Designing a minibinder against a DUF2384 protein

The target was the DUF2384 domain-containing protein from Endobacter medicaginis.

Target sequence: MSTPAASSDTPTDAESAAAVKAVLALMERWQLSDSQQCAVLGIDAAQLAEWRAGRVELRPVDARSLGLLLSIHRSLRMAFTDPERGYAWVRKPNEAFAGRSALNVMCEPGGLERVAAYLAAEIMIQ

Starting binder sequence: SVEEAIEDLSEEERAIYRFLRSEFRKKGEDMAKELGEPVSPFVEAFLKGMAPVIKASAKDIVEVIN

Co-folded model of the target and the binder:
Amino acid sequence: MSTPAASSDTPTDAESAAAVKAVLALMERWQLSDSQQCAVLGIDAAQLAEWRAGRVELRPVDARSLGLLLSIHRSLRMAFTDPERGYAWVRKPNEAFAGRSALNVMCEPGGLERVAAYLAAEIMIQ
Amino acid sequence: SVEEAIEDLSEEERAIYRFLRSEFRKKGEDMAKELGEPVSPFVEAFLKGMAPVIKASAKDIVEVIN
């Protein structure tokens, strides 16, 4: 926590690298293939390789994607007592998404926001 | 009494906290607009109230990745 008006949401380089590391670990637990990870993050394979090596430079859209993914994970941790069920939920077909998985939705423009909003509403948190 | 909240967080926890807080800020902005409240004061109060929850979530996420 930081001071009210002086708080900055802009990450340092070290913070960016730490957030990327966390999200990459999360997507491995979600059992996403490399191509699925690229689609969800909106980056190509060369950029994914750079991030895995710890060489991280974030565009604003990248910072937003990381925050949304962390928020989705937070919601799943609240929704499922067994963490493994939350990880699996991402891949399973879901009637709320017209029979598509949350993963399929996350690969589309605006999809991360939709999945994050869906989970927040489902567990009645902000 | 001295504010020590952020000194309890590791660098990894602070990173996660910052990214989550940014998402909560956006949520607070949307809520203020929907309620017709002045955005800046509403968001500041919202983030102050959510800080313990965000902090706990950051600690949980770091534990999961270790």

All structures and binding outcomes described here were predicted by computation, not measured in a laboratory.

The first design, Arg18Asn/Met50Asn, was predicted to come out about level with the starting binder, the initial reference. Binder Arg18 had formed a salt bridge with target Glu15 and a hydrogen bond to the backbone of target Ser8. The shorter, neutral asparagine kept only the packing against Glu15, and the pose shifted. Position 50 made no steady target contact in either form. The arginine's polar bonds appeared dispensable, and the reference was unchanged.

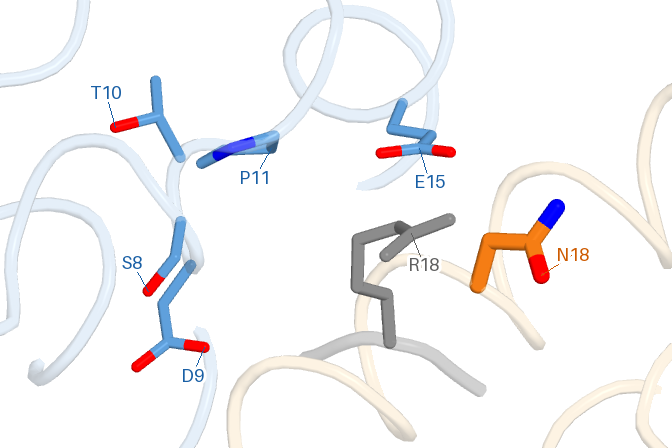
Arg18Asn near target Ser8 and Glu15, with the old side chain gray, the new one orange and target residues blue. In every panel, a dashed line is a polar contact in that particular model; the text counts only contacts that most of the models share.

For Asp60Leu/Val64Leu, the prediction was that binding improved. In binder helix 3, Leu60 replaced a salt bridge to target Arg77 with packing, while binder Glu63 took over the charge pairing. Val64 had contacted only target Arg29, whereas the longer Leu64 also reached Leu26 and His73. Broader packing with a salt bridge retained may explain the gain, though neither mutation was tested alone. This design became the reference.

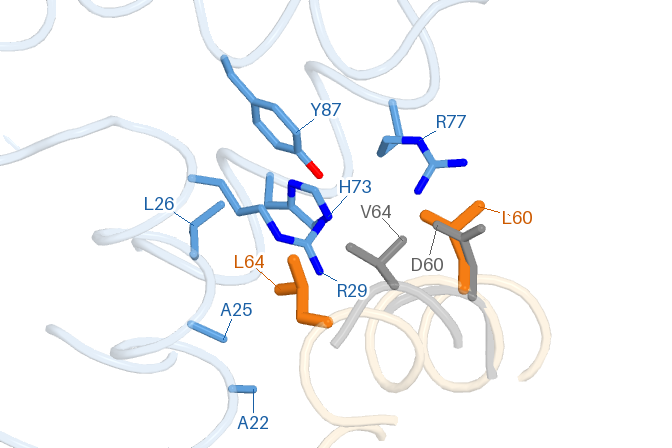
Val64Leu and Asp60Leu with target Leu26, Arg29, His73 and Arg77.

With Ile16Tyr/Phe19Leu, the binder was expected to bind worse than the reference. Phe19, in binder helix 2, had lain among target Pro11, Ala19, Leu58, Ala63, Leu66 and Leu70, and the smaller leucine lost Ala19, Leu58 and Leu66. Tyr16 added a hydrogen bond to the backbone of target Leu70 and packing against His73, but these apparently could not make up for an underfilled hydrophobic patch. Both mutations were dropped.

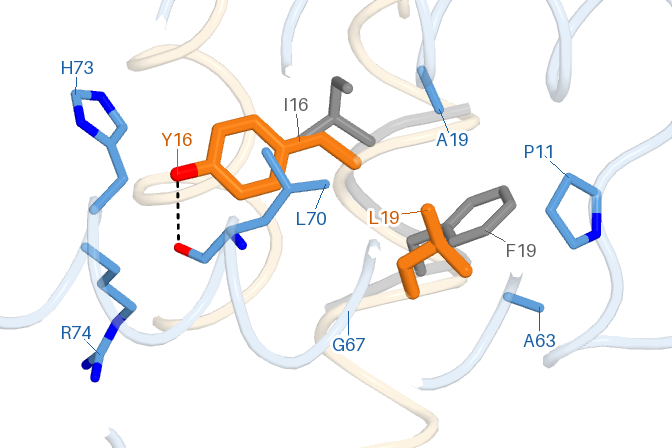
Phe19Leu and Ile16Tyr with target Pro11, Ala19, Ala63, Leu70 and His73.

Given Arg18Ser/Glu63Trp, modelled binding was greatly diminished, and the reference stood. Ser18 touched target Glu15 without the former salt bridge, and Trp63 only grazed target Arg77, with which glutamate had paired. The binder shifted, also parting its Glu23 from target Arg64. Since losing Arg18 had been tolerated earlier, Glu63Trp was the likelier cause.

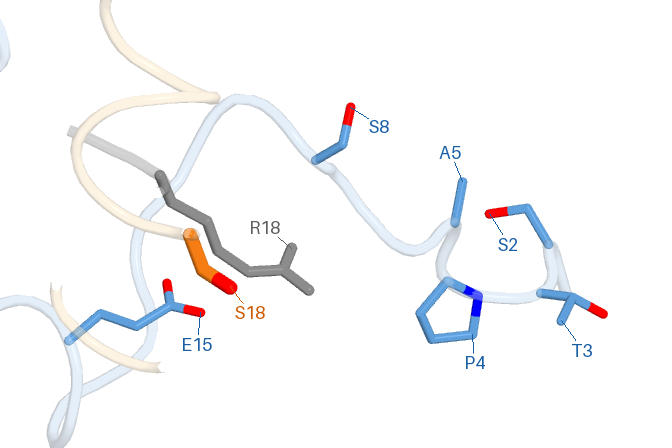
Arg18Ser with target Ser8 and Glu15.

Carrying Glu12Tyr/Ala15His, the binder formed a predicted interaction that roughly matched that of the reference. Tyr12 exchanged a salt bridge with target Lys21 for packing against Lys21 and Ala18 and a hydrogen bond to the Ala18 backbone. His15 reached target Ala14 as well as Glu15. The pose moved, and binder Arg18 and Glu23 lost their salt bridges, perhaps cancelling the gains. Neither mutation was kept.

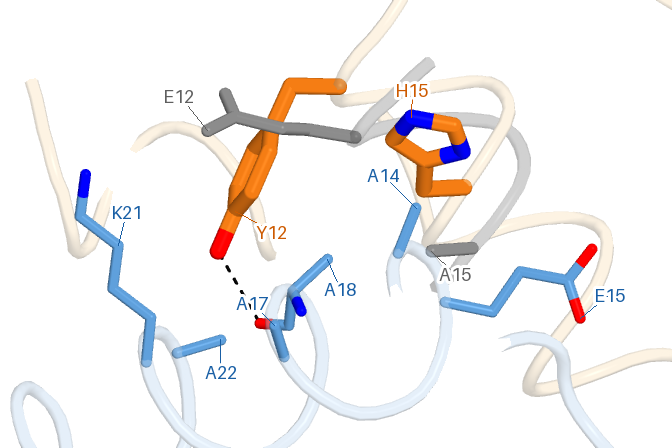
Glu12Tyr and Ala15His with target Ala14, Glu15, Ala18 and Lys21.

When Glu11Asn/Leu60His was made, computed binding went down, and the pair was discarded. Binder Glu11 had only brushed target Ala14, so little contact was lost there. His60, however, failed to keep leucine's packing against target Arg77, and binder Glu63 lost its bridge to the same residue. This suggested that Leu60 helped position the arginine for pairing.

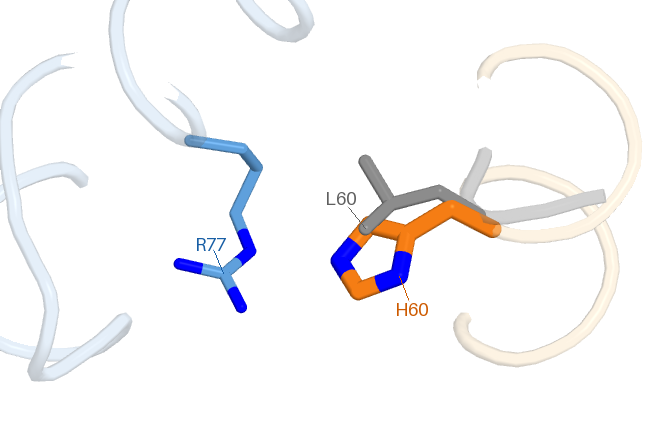
Leu60His with target Arg77.

The Phe19Leu/Leu20Trp design was predicted to fall far behind the reference, which was retained. Leu20 had touched only target Leu70, whereas tryptophan spread over Gly67, Ser71 and Arg74 too, hydrogen bonding to Ser71 and the Gly67 backbone. Meanwhile binder Leu19 held only target Pro11 and Ala63. Again, new contacts nearby seemed unable to replace the phenylalanine ring, although the bulky tryptophan may have done harm of its own.

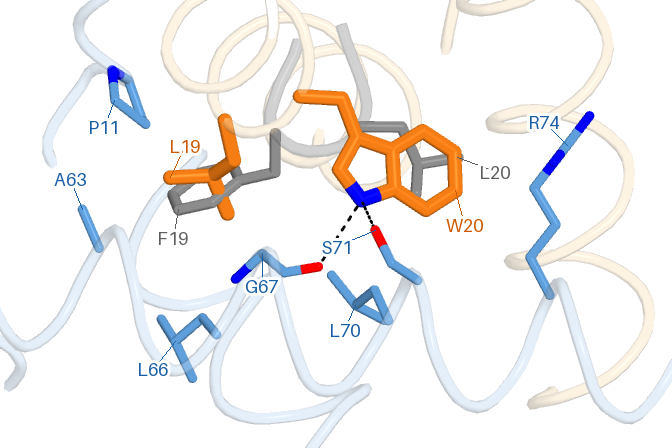
Phe19Leu and Leu20Trp with target Pro11, Ala63, Gly67, Leu70, Ser71 and Arg74.

The result for Glu11Gln/Arg18Phe was that predicted binding held about steady. Binder position 11 remained at the fringe, near target Ala14. Phe18 gave up the salt bridge to target Glu15 and instead lay against that residue and target loop residues Ser8, Thr10 and Pro11. Packing and charge pairing appeared similarly acceptable here, and the reference did not change.

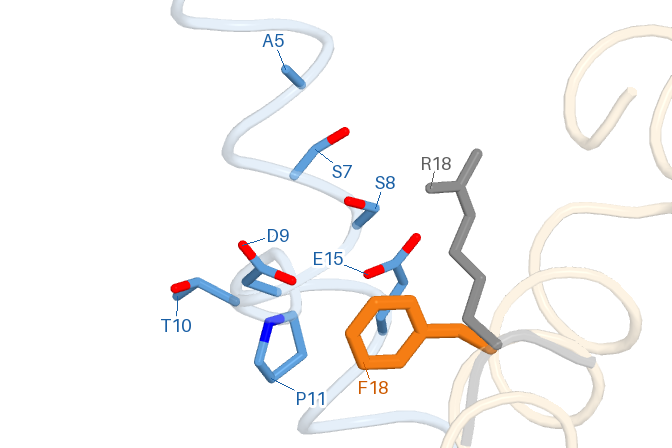
Arg18Phe with target Ser8, Thr10, Pro11 and Glu15.

A binder given Glu23Gln/Leu64Tyr was expected to bind worse and was not carried forward. Glu23 had paired with target Arg64 and rested against Gly67 and Leu68, whereas Gln23 touched only target Ala63 in a shifted pose. Tyr64 kept leucine's partners and added target Pro83 and a backbone hydrogen bond to Arg29. Either the lost charge or the larger ring could have been responsible, and this design alone could not separate them.

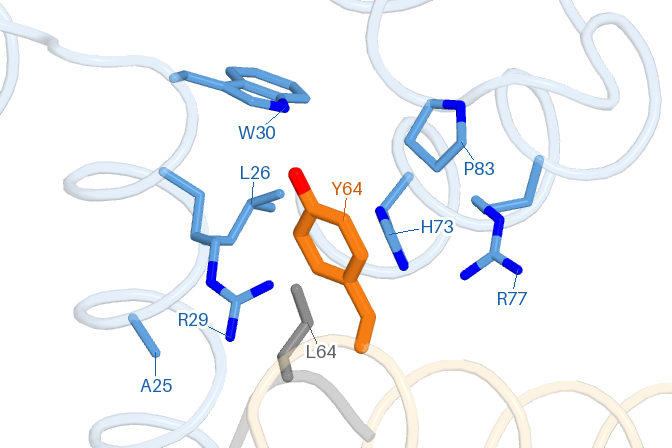
Leu64Tyr with target Leu26, Arg29, His73 and Pro83.

With Glu12Asp/Leu64Lys, expected binding was sharply diminished, so the reference remained. The shorter Asp12 no longer bridged to target Lys21. Lys64 left the site formed by target Leu26, Arg29 and His73 and brought its positive charge close to Arg77, which lost its pairing with binder Glu63. Lost packing, charge repulsion and broken salt bridges probably acted together.

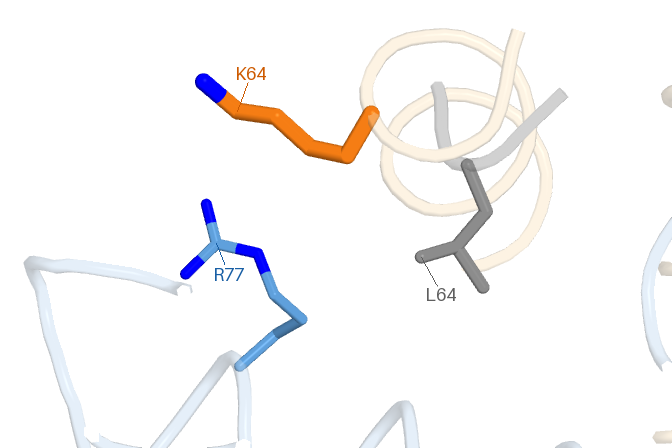
Leu64Lys with target Arg77, with the old binder laid onto the new pose.

Carrying Ser57Tyr/Leu64Trp, the binder formed a modelled interaction weaker than that of the reference. Tyr57 traded serine's hydrogen bond to target Arg74 for bonds to His73 and the Leu70 backbone. Trp64 kept leucine's partners, added target Ala25 and hydrogen bonded to Tyr87. These richer contacts did not explain the decline, although the loss of the bridge from binder Glu63 to target Arg77 might. The design was set aside.

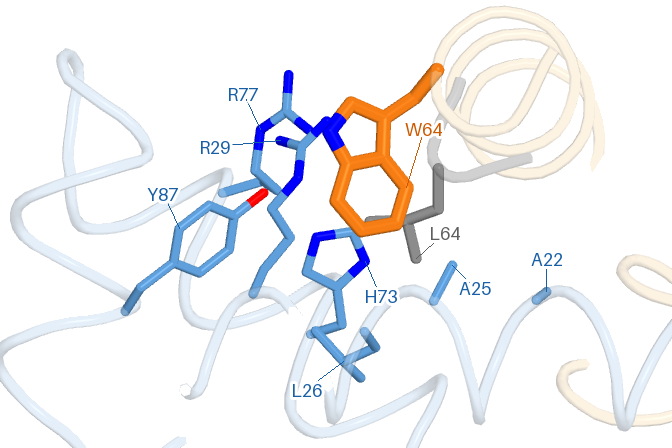
Leu64Trp with target Ala25, Leu26, Arg29, His73 and Tyr87.

When Ser22Lys/Glu23Gln was made, predicted binding went up. Ser22 had lacked a steady partner, but the long lysine lay along target Ser8, Asp9 and Thr10, hydrogen bonded to the Thr10 backbone and formed a salt bridge with Glu15. The pose shifted, binder Arg18 gave up its own bridge to Glu15, and Gln23 left target Arg64 for Ala63. Because Glu23Gln had also appeared in a poorer design, the lysine's fit to this acidic region was the more plausible source of the gain. Both mutations passed into the new reference.

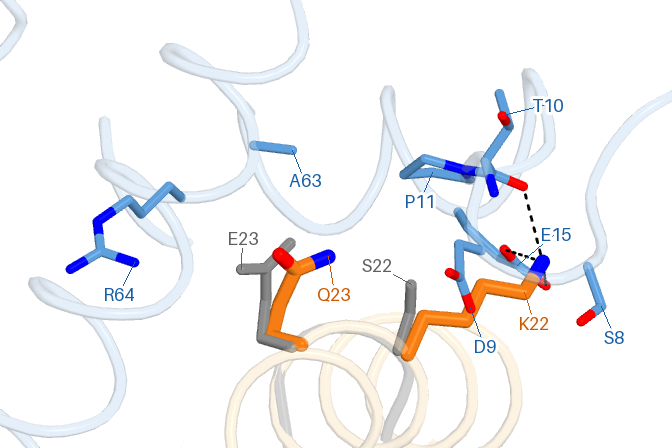
Glu23Gln and Ser22Lys with target Asp9, Thr10, Glu15, Ala63 and Arg64, with the old binder laid onto the new pose.

Ala15Leu/Ile16Val was computed to come out about level with this reference and was not adopted. Leu15 extended alanine's contact with target Glu15 to Ala14 and Ala18, while the shorter Val16 nearly lost touch with Ala18. Binder Arg25 gained a salt bridge to target Asp9. The changes may have offset one another, or simply mattered little.

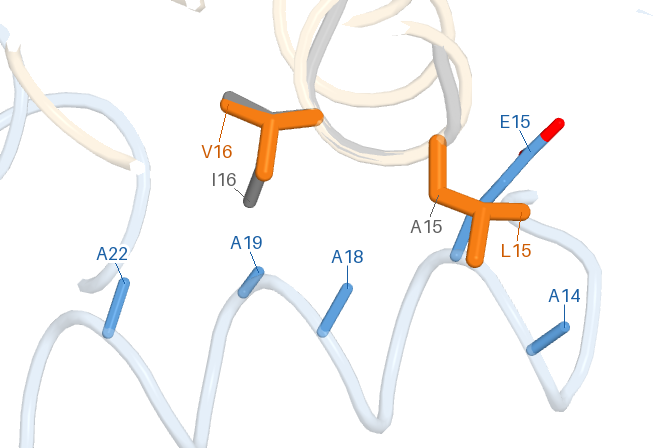
Ala15Leu and Ile16Val with target Ala14, Glu15 and Ala18.

For Ala15Val/Phe24Leu, modelled binding held roughly steady, leaving the reference in place. Val15 rested against target Glu15 as alanine had, and Leu24 lost only a glancing contact with target Ser71. Binder Glu12 parted from target Lys21, while binder Arg25 paired with target Asp9. Position 15 had now accepted several side chains, which suggested an undemanding site.

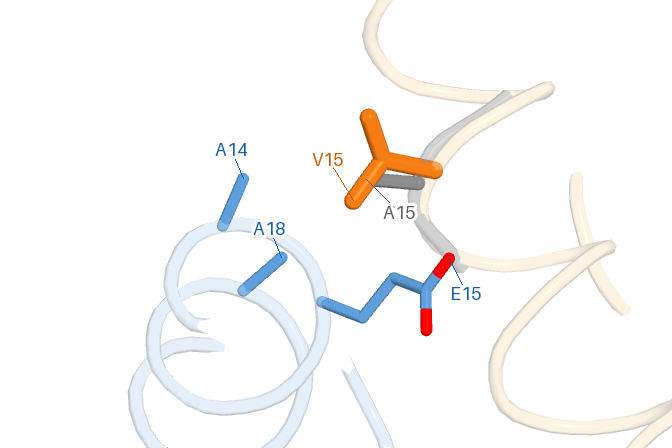
Ala15Val with target Ala14, Glu15 and Ala18.

With Arg18Ala/Leu64Tyr, the binder was predicted to bind worse, and neither mutation was kept. Ala18 preserved arginine's packing against target Glu15. Tyr64 retained leucine's contacts and also reached target Arg77, which lost its salt bridge to binder Glu63. With so little altered at position 18, and with tyrosine present in an earlier decline, the ring at position 64 was the likelier liability.

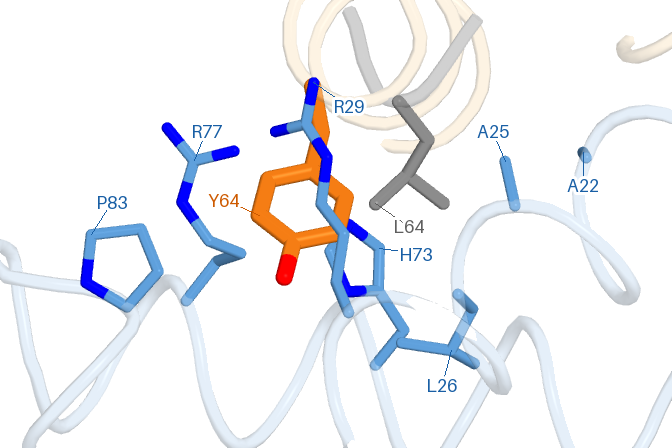
Leu64Tyr with target Leu26, Arg29, His73 and Arg77.

Given Phe19Glu/Arg25Lys, expected binding was greatly diminished, and the reference stood. The variant could not be placed reliably on the target, so its contacts were unknown. In the reference, Arg25 only skimmed target Asp9, and lysine preserved its charge. Phe19, by contrast, filled a largely hydrophobic patch, where the cost of burying a carboxylate offered the most plausible explanation.

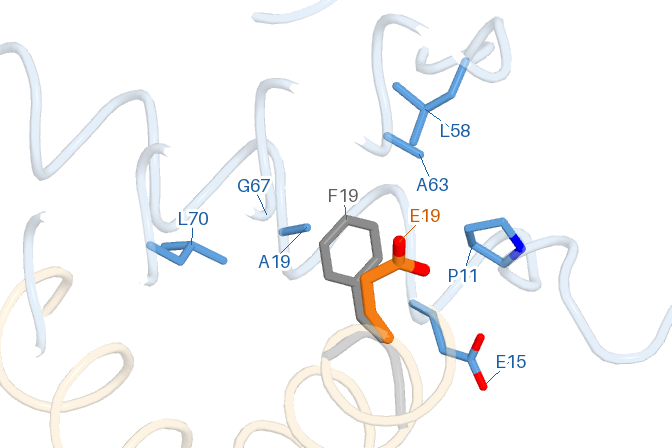
Phe19Glu with target Pro11, Glu15, Ala19, Ala63 and Leu70, with the variant laid onto the earlier design's pose.

Carrying Gln23Leu/Leu64Glu, the binder formed a predicted interaction weaker than that of the reference. Leu23 touched target Ala63 just as glutamine had. Glu64 hydrogen bonded to target His73 and Tyr87 and paired with Arg77, but surrendered leucine's packing against Leu26, Arg29 and His73. Binder Glu63 lost its bridge to Arg77, and binder Ser57 its hydrogen bond to target Arg74. The new polar bonds apparently did not repay these losses, and the design was dropped.

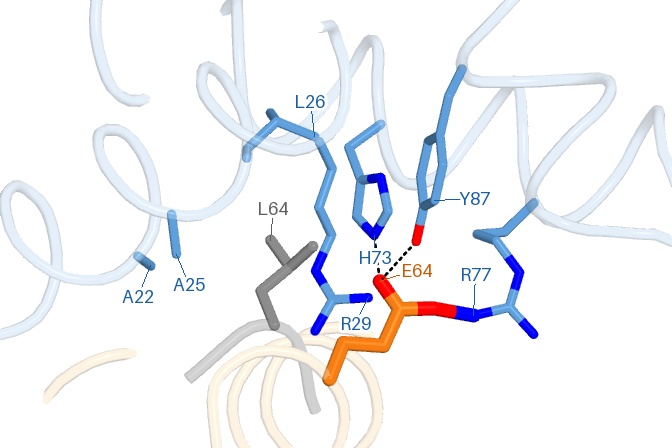
Leu64Glu with target Leu26, Arg29, His73, Arg77 and Tyr87.

The best design overall was therefore Ser22Lys/Glu23Gln/Asp60Leu/Val64Leu. It was predicted to bind better than the starting binder, and its interface was modelled with confidence.

Final binder sequence: SVEEAIEDLSEEERAIYRFLRKQFRKKGEDMAKELGEPVSPFVEAFLKGMAPVIKASAKLIVELIN

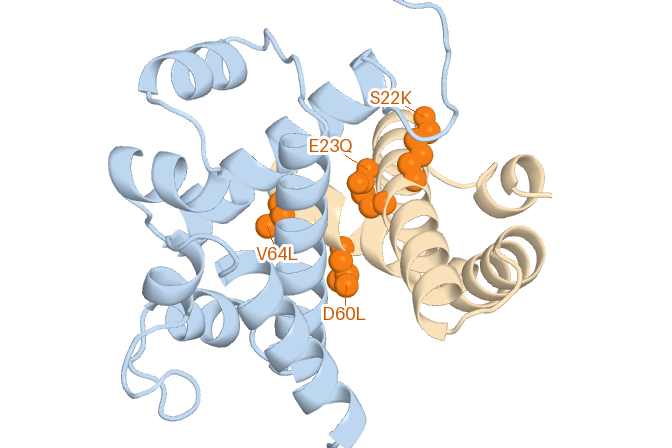
The final complex, with the target pale blue, the binder pale orange and the side chains that differ from the start shown as orange spheres.

Taken together, the predictions favored a hydrophobic anchor on each of the binder's contacting helices. In helix 2 this was Phe19, set among target Pro11, Ala19, Ala63, Leu66 and Leu70. In helix 3 it was Leu64, a medium-sized aliphatic residue against target Leu26, Arg29 and His73. Complementary charges flanked these anchors. Binder Lys22, accompanied by a neutral Gln23, engaged the target's Ser8 to Thr10 loop and Glu15, while binder Glu63 paired with target Arg77, with Leu60 packed alongside. Binder positions 15 and 18 seemed more permissive.

The predictions argued against a smaller or acidic residue at binder position 19, against aromatic or charged residues at position 64, and against disturbing the bridge from Glu63 to target Arg77, since every design that lost it fared worse. Because mutations came in pairs, these assignments remained inferences. Their common lesson was that extra contacts from bulky side chains did not raise predicted binding when they came at the expense of an anchor or that salt bridge.